# Binding a strand and helix of an Apibacter Arm domain

A phenylalanine flanked by two isoleucines marks one β-strand of the target, an Arm DNA-binding domain-containing protein from Apibacter. The site examined here comprises this strand, neighbouring strands, a polar loop and a hydrophobic stretch of helix. All structures and binding outcomes that follow are computed, and none comes from an assay.

Target sequence: MDSLSLRFIFDRKNEIKNKGKETGLLHIEVRQNKTINRIFISTGIRLKPSEFTSKNGFTCKNHPNATAITAKAHRIPLLFR

Starting sequence of the 90-residue minibinder: GLEEYFEKLEKKGLISAPSLAKKYGKKKPFPPYPSFVFVLSKKNKKKAKKIYKRLGKKYKKKIKKAKKKGESTEELNIRFAIEHLLELNQ

The two are predicted to dock like this:
């Protein structure tokens, strides 16, 4: 069975650039290796561009609840174990 | 970003990306749940819909039970989307 590949995707284009919103959605892209089909799972987390970093795949910064937000996002990949 | 990546794949005929565009447009993503499933062709779209209907019955029961217990349904929706992806790839 091919393993799953996961990565965080911050959606800057659709809601911020195209619609002028202050925040974008954080998604997780899931792909089964050696296939082309993908899903994008919404984390439900909305971020300003200044609050997103790609450190460790995703780390929240510049937010009062940055640690809790980072931990919440990383719970979703654990469901694939 | 993400929209440009999907447009590139769609131009090459590798995906139909109605789910992402429709999520932020006037139509709901297909299939109708919080996750996206990319459909490579009209044939794959039909297959994806068939799988969604069958798995939807299974997960509808699980979601109803979780709501009665006051539990979160977010994990169940994610598991539904993952199972859907895996079956589509078979």
């Amino acid at each position: 069975m091919d393993s799953l590949s996961l990565r965080f995707i911050f959606d800057r284009k659709n809601e911020i650039k195209n619609k002028g919103k202050e925040t974008g959605l954080l998604h997780i892209e899931v792909r089964q290796n050696k296939t082309i089909n993908r899903i994008f799972i919404s984390t439900g987390i909305r971020l300003k561009p200044s609050e997103f970093t790609s450190k460790n795949g995703f780390t929240c910064k510049n937010h009062p609840n940055a640690t809790a937000i980072t931990a919440k996002a990383h719970r979703i990949p654990l469901l694939f174990r | 970003g993400l929209e440009e990546y999907f447009e590139k794949l769609e131009k090459k005929g590798l995906i139909s990306a109605p789910s992402l565009a429709k999520k932020y447009g006037k139509k709901k993503p297909f299939p109708p749940y919080p996750s996206f499933v990319f459909v490579l062709s009209k044939k794959n779209k039909k297959k994806a819909k068939k799988i969604y209907k069958r798995l939807g019955k299974k997960y509808k029961k699980k979601i109803k039970k979780a709501k009665k217990k006051g539990e979160s349904t977010e994990e169940l929706n994610i598991r539904f989307a993952i199972e859907h992806l895996l079956e589509l790839n078979q």

Each mutant is made from, and compared with, the best design so far, called the parent. Mutations always refer to the binder. The starting design, the first parent, cannot be placed on the target with confidence.

## The strand and its surroundings

The predicted grip of the P34L/L40A/E75D/N89D mutant on the target loosens. Two changes lie in loops and two in the fourth helix. Since neither mutant nor parent has a reliable pose, contacts cannot explain the loss.

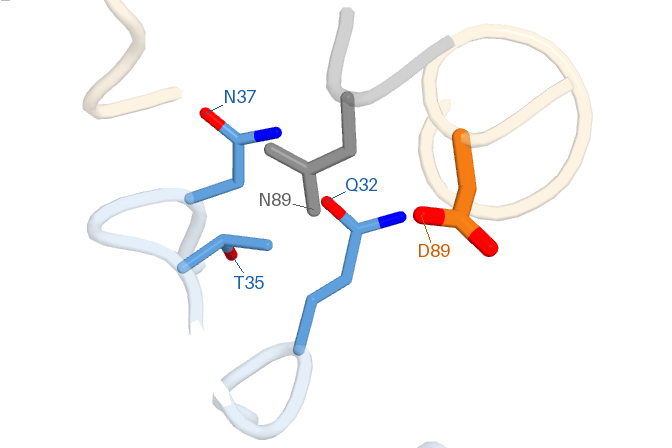
N89D beside target Q32, T35 and N37, with the old side chain gray, the new one orange and target residues blue. The close-ups each come from a single predicted structure, whose polar contacts are dashed; the text follows the consensus of the predictions, so the two can differ.

The K27Y/F36I mutant is expected to gain affinity, and becomes the parent. A credible pose emerges, with the binder's strand residue I36 against target I39 and I41, while Y27, in a loop, makes no lasting contact. Isoleucine favors strands and plausibly suits this aliphatic surface, although the two mutations are not separated.

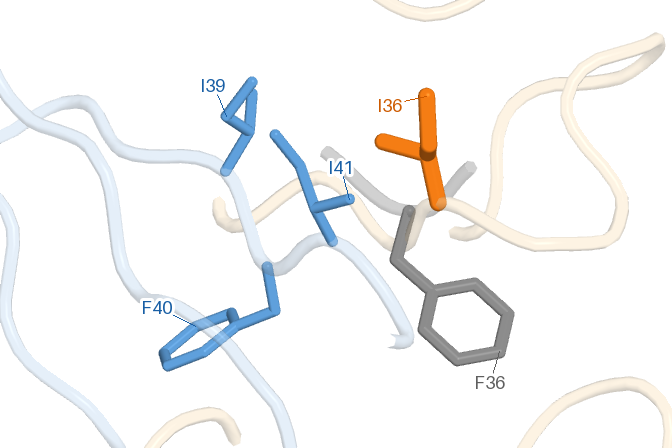
F36I near target I39, F40 and I41, with the old binder overlaid on the new pose.

The computed affinity of E10H/L86Y comes out far behind the parent's, and the pose becomes uncertain. In the parent, first-helix E10 forms a salt bridge with target K19, and fourth-helix L86 grazes target L4 and Q32. Removing the charge or enlarging the leucine could be responsible.

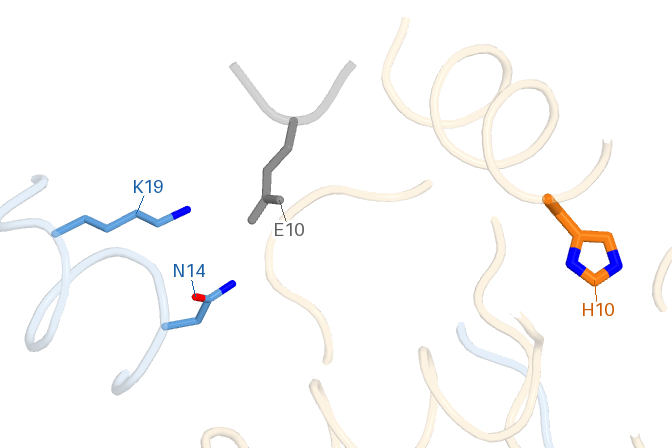
E10H near target N14 and K19, with the mutant overlaid on the parent's pose.

For S16R/S35N/I78M/I82V, predicted affinity is retained, and the parent stays. In the loops, R16 loses the serine's hydrogen bonds to target N14 and H27, while N35 keeps the backbone bond to target S42. In the fourth helix, M78 adds target I76 to its contacts with I41 and L79, and V82 trades target V30 and I39 for L4, keeping F80. The pose shifts and binder E10 loses its salt bridge, so gains and losses may cancel.

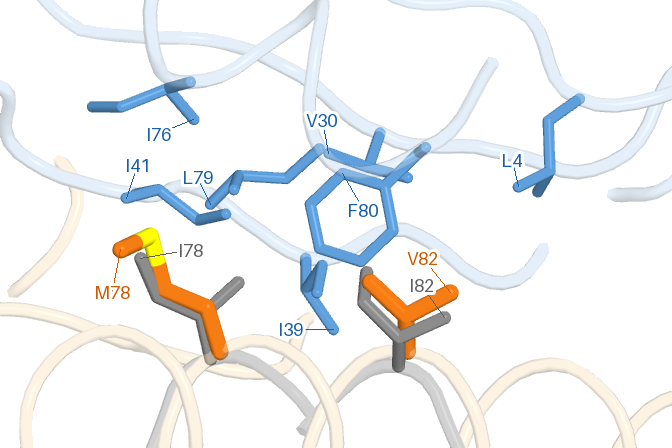
I78M and I82V among target L4, V30, I39, I41, I76, L79 and F80.

After S35G, the binder is predicted to bind tighter, and the mutation is carried forward. Position 35, just before the strand, keeps its backbone hydrogen bond to target S42. Binder S41 gains a backbone hydrogen bond to target N37 and binder E74 a salt bridge with target R75, while binder S16 loses its bond to target N14. Glycine's flexibility may let the strand settle in a way that serine and asparagine do not.

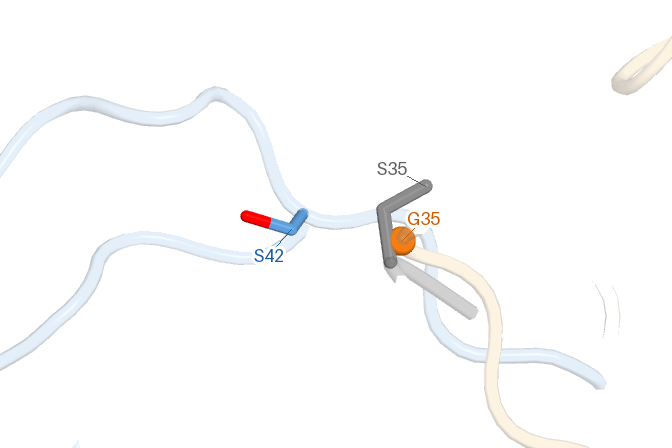
S35G beside target S42.

In the model, K12E/V39T/A81M/I82V hurts binding badly, leaving no dependable pose. The parent's K12 has no stable contact, but strand residue V39 pairs with the backbone of target R38 and rests on F40. In the fourth helix, A81 brushes target I39 and I82 meets V30 and F80. As I82V was tolerated in an earlier combination, a polar threonine against the phenylalanine or crowding by methionine seems more likely at fault.

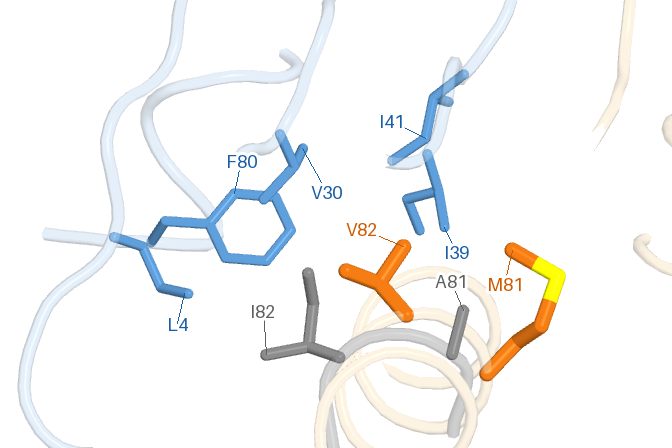
I82V and A81M near target L4, V30, I39, I41 and F80.

## The polar loop and the strand pairing

The modelled grip of Y5R/L40V/N44Q/K62L tightens, making it the parent. In the loop after the binder's strand, V40 makes less contact with target N37 than leucine did, while Q44 forms a hydrogen bond to it where asparagine hardly reached. Glutamine's extra methylene may supply the necessary length. Helical positions 5 and 62 make no steady contact, but the pose shifts and binder A17 meets target F40, so credit remains shared.

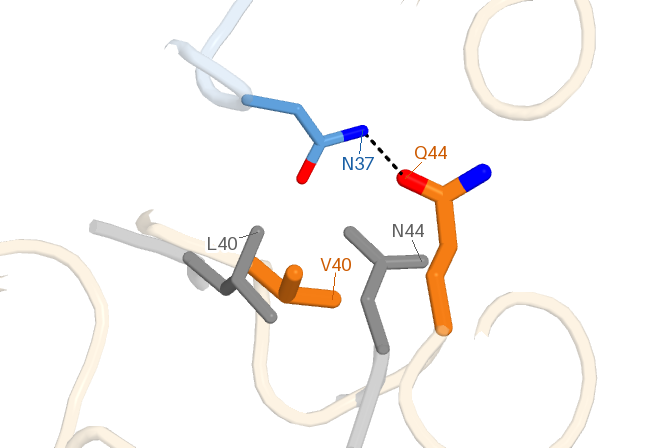
L40V and N44Q around target N37.

The I36E mutant is predicted to lose much of its affinity. Glutamate gives up the packing on target I39 and I41 and forms a salt bridge with target R12. The strand pairing slips by one residue: E36 replaces V37 opposite the backbone of target F40, and binder G35 loses its bond to target S42. A hydrophobic side chain here appears to hold the strand in register, a role the salt bridge does not fill.

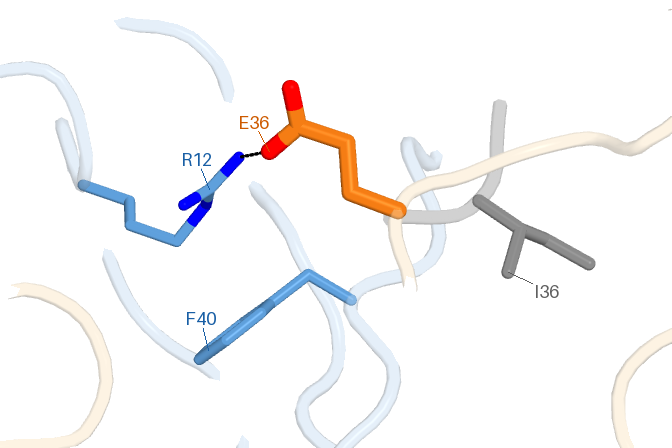
I36E with target R12 and F40, the old binder overlaid on the new pose.

The expected affinity of E74M/L88R, both in the fourth helix, falls far short of the parent's. M74 lies more fully on target I76 than glutamate did, and R88 still touches target N37, but binder N89 no longer packs against target T35. Arginine may disturb the helix end beside this loop, though the contacts explain little of so large a loss.

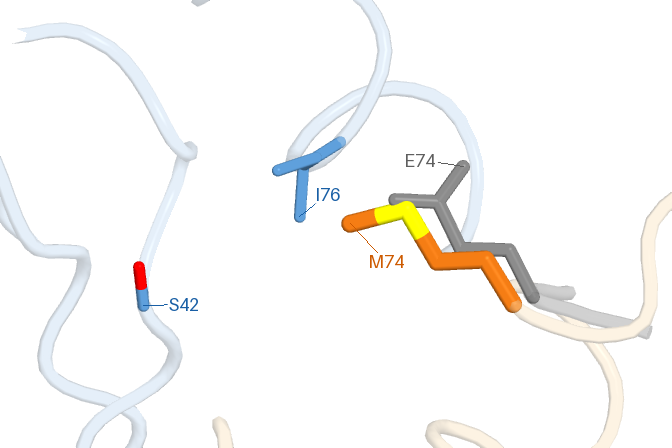
E74M near target S42 and I76.

With E10K/P18S, computed affinity is essentially unchanged, and the parent is kept. E10 has no steady partner in this parent, whereas K10 forms a salt bridge with target E29 but also approaches the like charge of target R38. Attraction and repulsion may offset each other. In the second helix, S18 only skims target N14, as proline did.

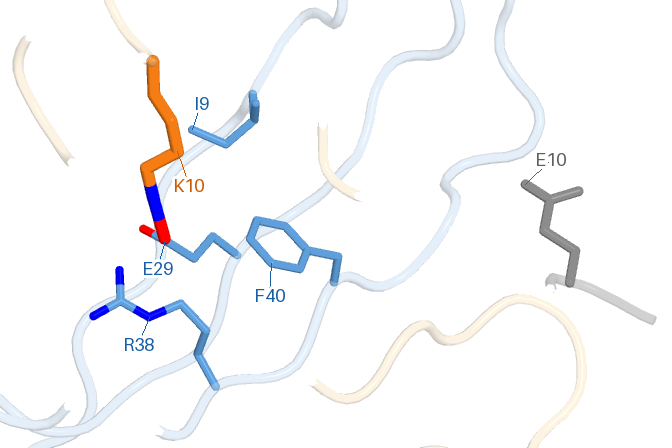
E10K near target I9, E29, R38 and F40, with the old binder overlaid on the new pose.

## The helices and peripheral loops

After E4R/L86F, the binder is expected to bind more loosely. Binder position 4 makes no stable contact with either side chain, and F86 packs on target L4 and Q32 as leucine did. The pose shifts, however, adding contacts around the second helix while binder A17 leaves target F40 and binder L85 leaves target R38. Together with L86Y, this suggests that an aromatic ring fits poorly here, though neither is tested alone.

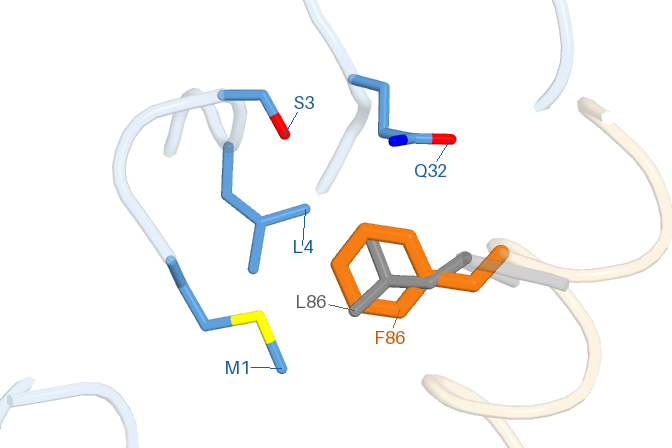
L86F near target M1, S3, L4 and Q32.

By prediction, I15W/K45L helps binding, and both mutations are carried forward. Neither loop position 15 nor third-helix position 45 holds a contact with the target, before or after. The pose adjusts, with binder N89 gaining a hydrogen bond to target T35 and binder A17 leaving target F40. The benefit is presumably indirect, perhaps arising within the binder's own fold.

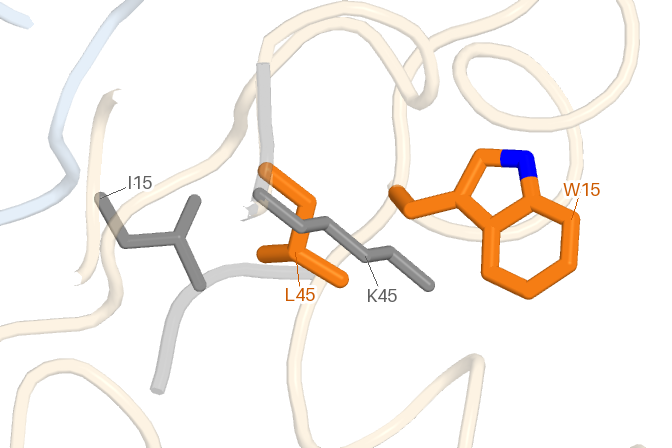
I15W and K45L, with the old binder overlaid on the new pose and no target residue close enough to draw.

The computed grip of V37M neither tightens nor loosens, so valine stays. Methionine preserves this strand position's backbone bond to target F40 and adds side-chain packing on that residue. The backbone pairing seems to matter more than the extra contact.

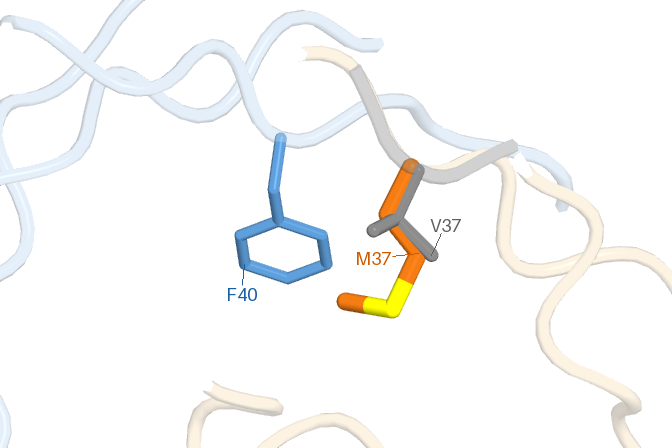
V37M against target F40.

The K12E/P31K mutant is expected to keep the parent's affinity, and is not adopted. The pose shifts, but neither first-helix position 12 nor loop position 31 engages the target in either design. This makes K12E a less likely cause of the earlier loss with K12E/V39T/A81M/I82V.

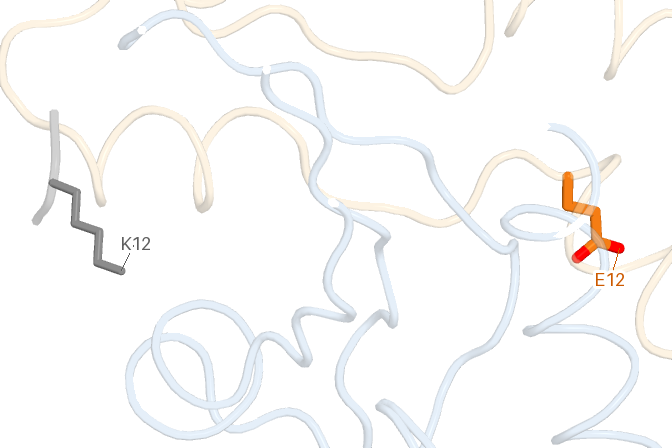
K12E, with the old binder overlaid on the new pose and no target residue within drawing range.

The predicted affinity of L2Y/E4N/E75V/I78L comes out far behind. Binder positions 2 and 4 remain without steady contacts, and V75 lies on target L79 as glutamate did. L78 keeps target I41, L79 and F80 but loses I76. Leucine's different branching may fill this hydrophobic patch less well, although the other three mutations could contribute.

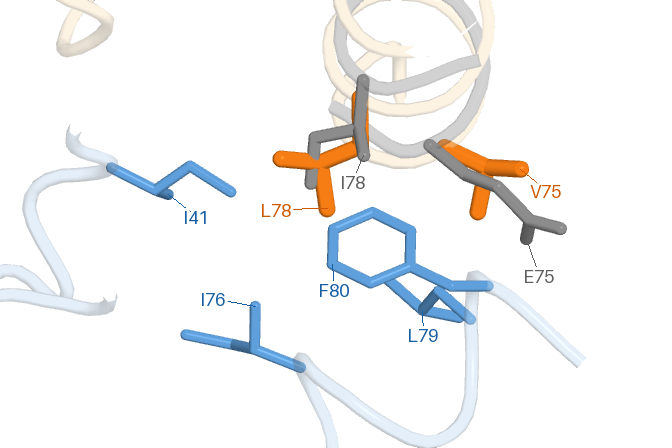
I78L and E75V near target I41, I76, L79 and F80.

## The contacts around target N37

For L14R/Q44P, modelled affinity is diminished. Loop position 14 has no lasting target contact as leucine or arginine. Proline at 44 cannot donate the hydrogen bond that glutamine makes to target N37, and only grazes it as the pose shifts. This supports a role for Q44 without isolating it.

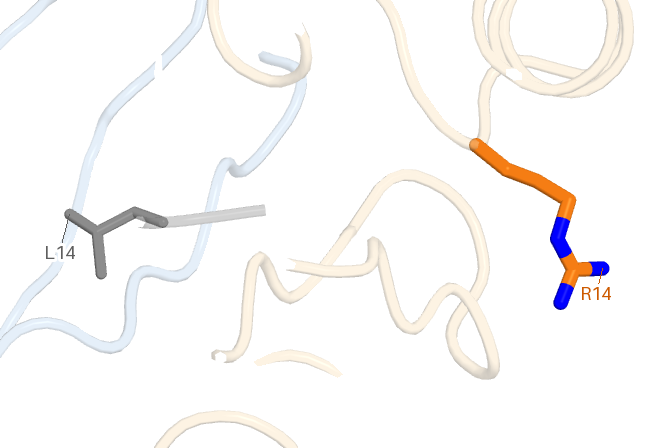
L14R, with the old binder overlaid on the new pose and no target residue near enough to show.

After L2F/L88E, the binder is predicted to bind far more loosely. F2, like leucine, finds no stable partner, while E88 largely withdraws from target N37. Both charged replacements of L88 accompany large losses, suggesting that a nonpolar side chain suits this position. Yet both aromatic replacements of binder L2 do too, so the cause remains uncertain.

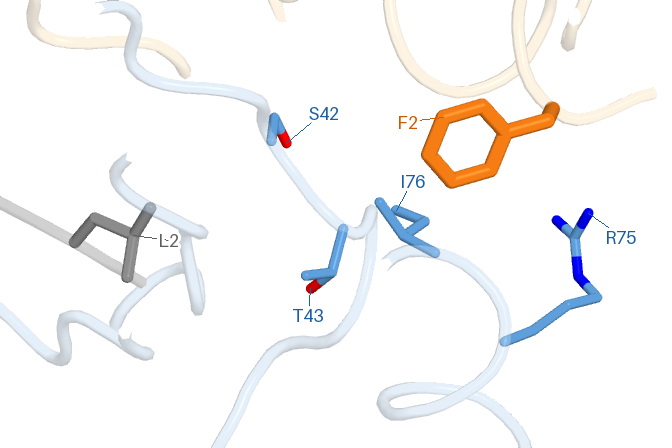
L2F near target S42, T43, R75 and I76, with the old binder overlaid on the new pose.

In the calculation, K8E/P31K neither helps nor hurts binding, and the parent stands. Neither first-helix position 8 nor position 31 contacts the target steadily, before or after. A shifted pose pairs binder E10 with target R7 and returns binder A17 to target F40, without evident benefit.

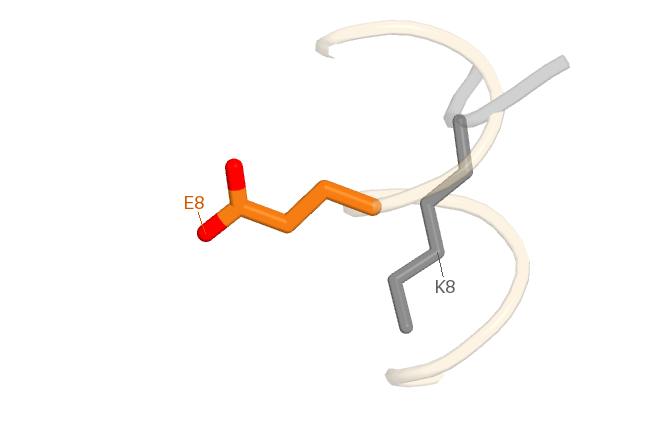
K8E, with the old binder overlaid on the new pose and no target residue close enough to appear.

The predicted grip of N89K loosens. Near the end of the fourth helix, asparagine forms hydrogen bonds to target Q32, T35 and N37, whereas lysine merely lies against Q32. New contacts from binder L85 to target Q32 do not compensate. A short amide, able both to donate and to accept hydrogen bonds, appears better matched to this polar cluster.

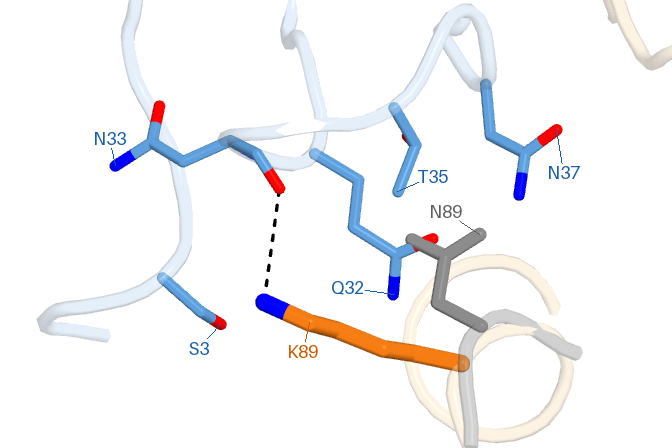
N89K among target S3, Q32, N33, T35 and N37.

## The interface as a whole

The best design is the I15W/K45L mutant, which also carries K27Y/F36I, S35G and Y5R/L40V/N44Q/K62L. It is predicted to bind far better than the starting design, with a confidently modelled interface.

Final sequence: GLEERFEKLEKKGLWSAPSLAKKYGKYKPFPPYPGIVFVVSKKQLKKAKKIYKRLGKKYKKLIKKAKKKGESTEELNIRFAIEHLLELNQ

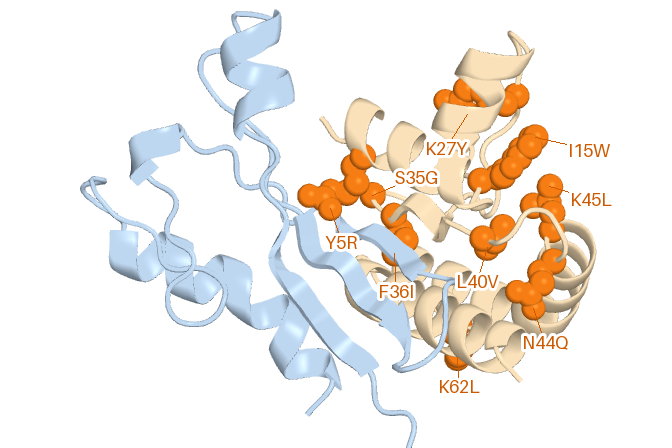
The final complex, with the target pale blue, the binder pale orange and side chains that differ from the start as orange spheres.

The predictions favor a binder that pairs a strand with the target's, joining the backbones of binder G35, V37 and V39 to target S42, F40 and R38. Glycine is preferred at 35, and 37 accepts valine or methionine. Nonpolar side chains cover this strand, with binder I36 on target I39 and I41, binder F38 on target I39, and binder V39 on target F40.

They also favor aliphatic residues along the fourth helix, with binder I78 on target I41, I76, L79 and F80, and binder I82 and L85 on target V30. Around target N37, the preferred partners are amides at binder positions 44 and 89, alongside packing from L88.

The clearest changes to avoid are glutamate at binder position 36 and lysine at 89. Charges at 88, aromatic rings at 2 or 86, proline at 44 and leucine at 78 are also suspect, though seen only in combinations. Added peripheral salt bridges bring no clear predicted gain on their own.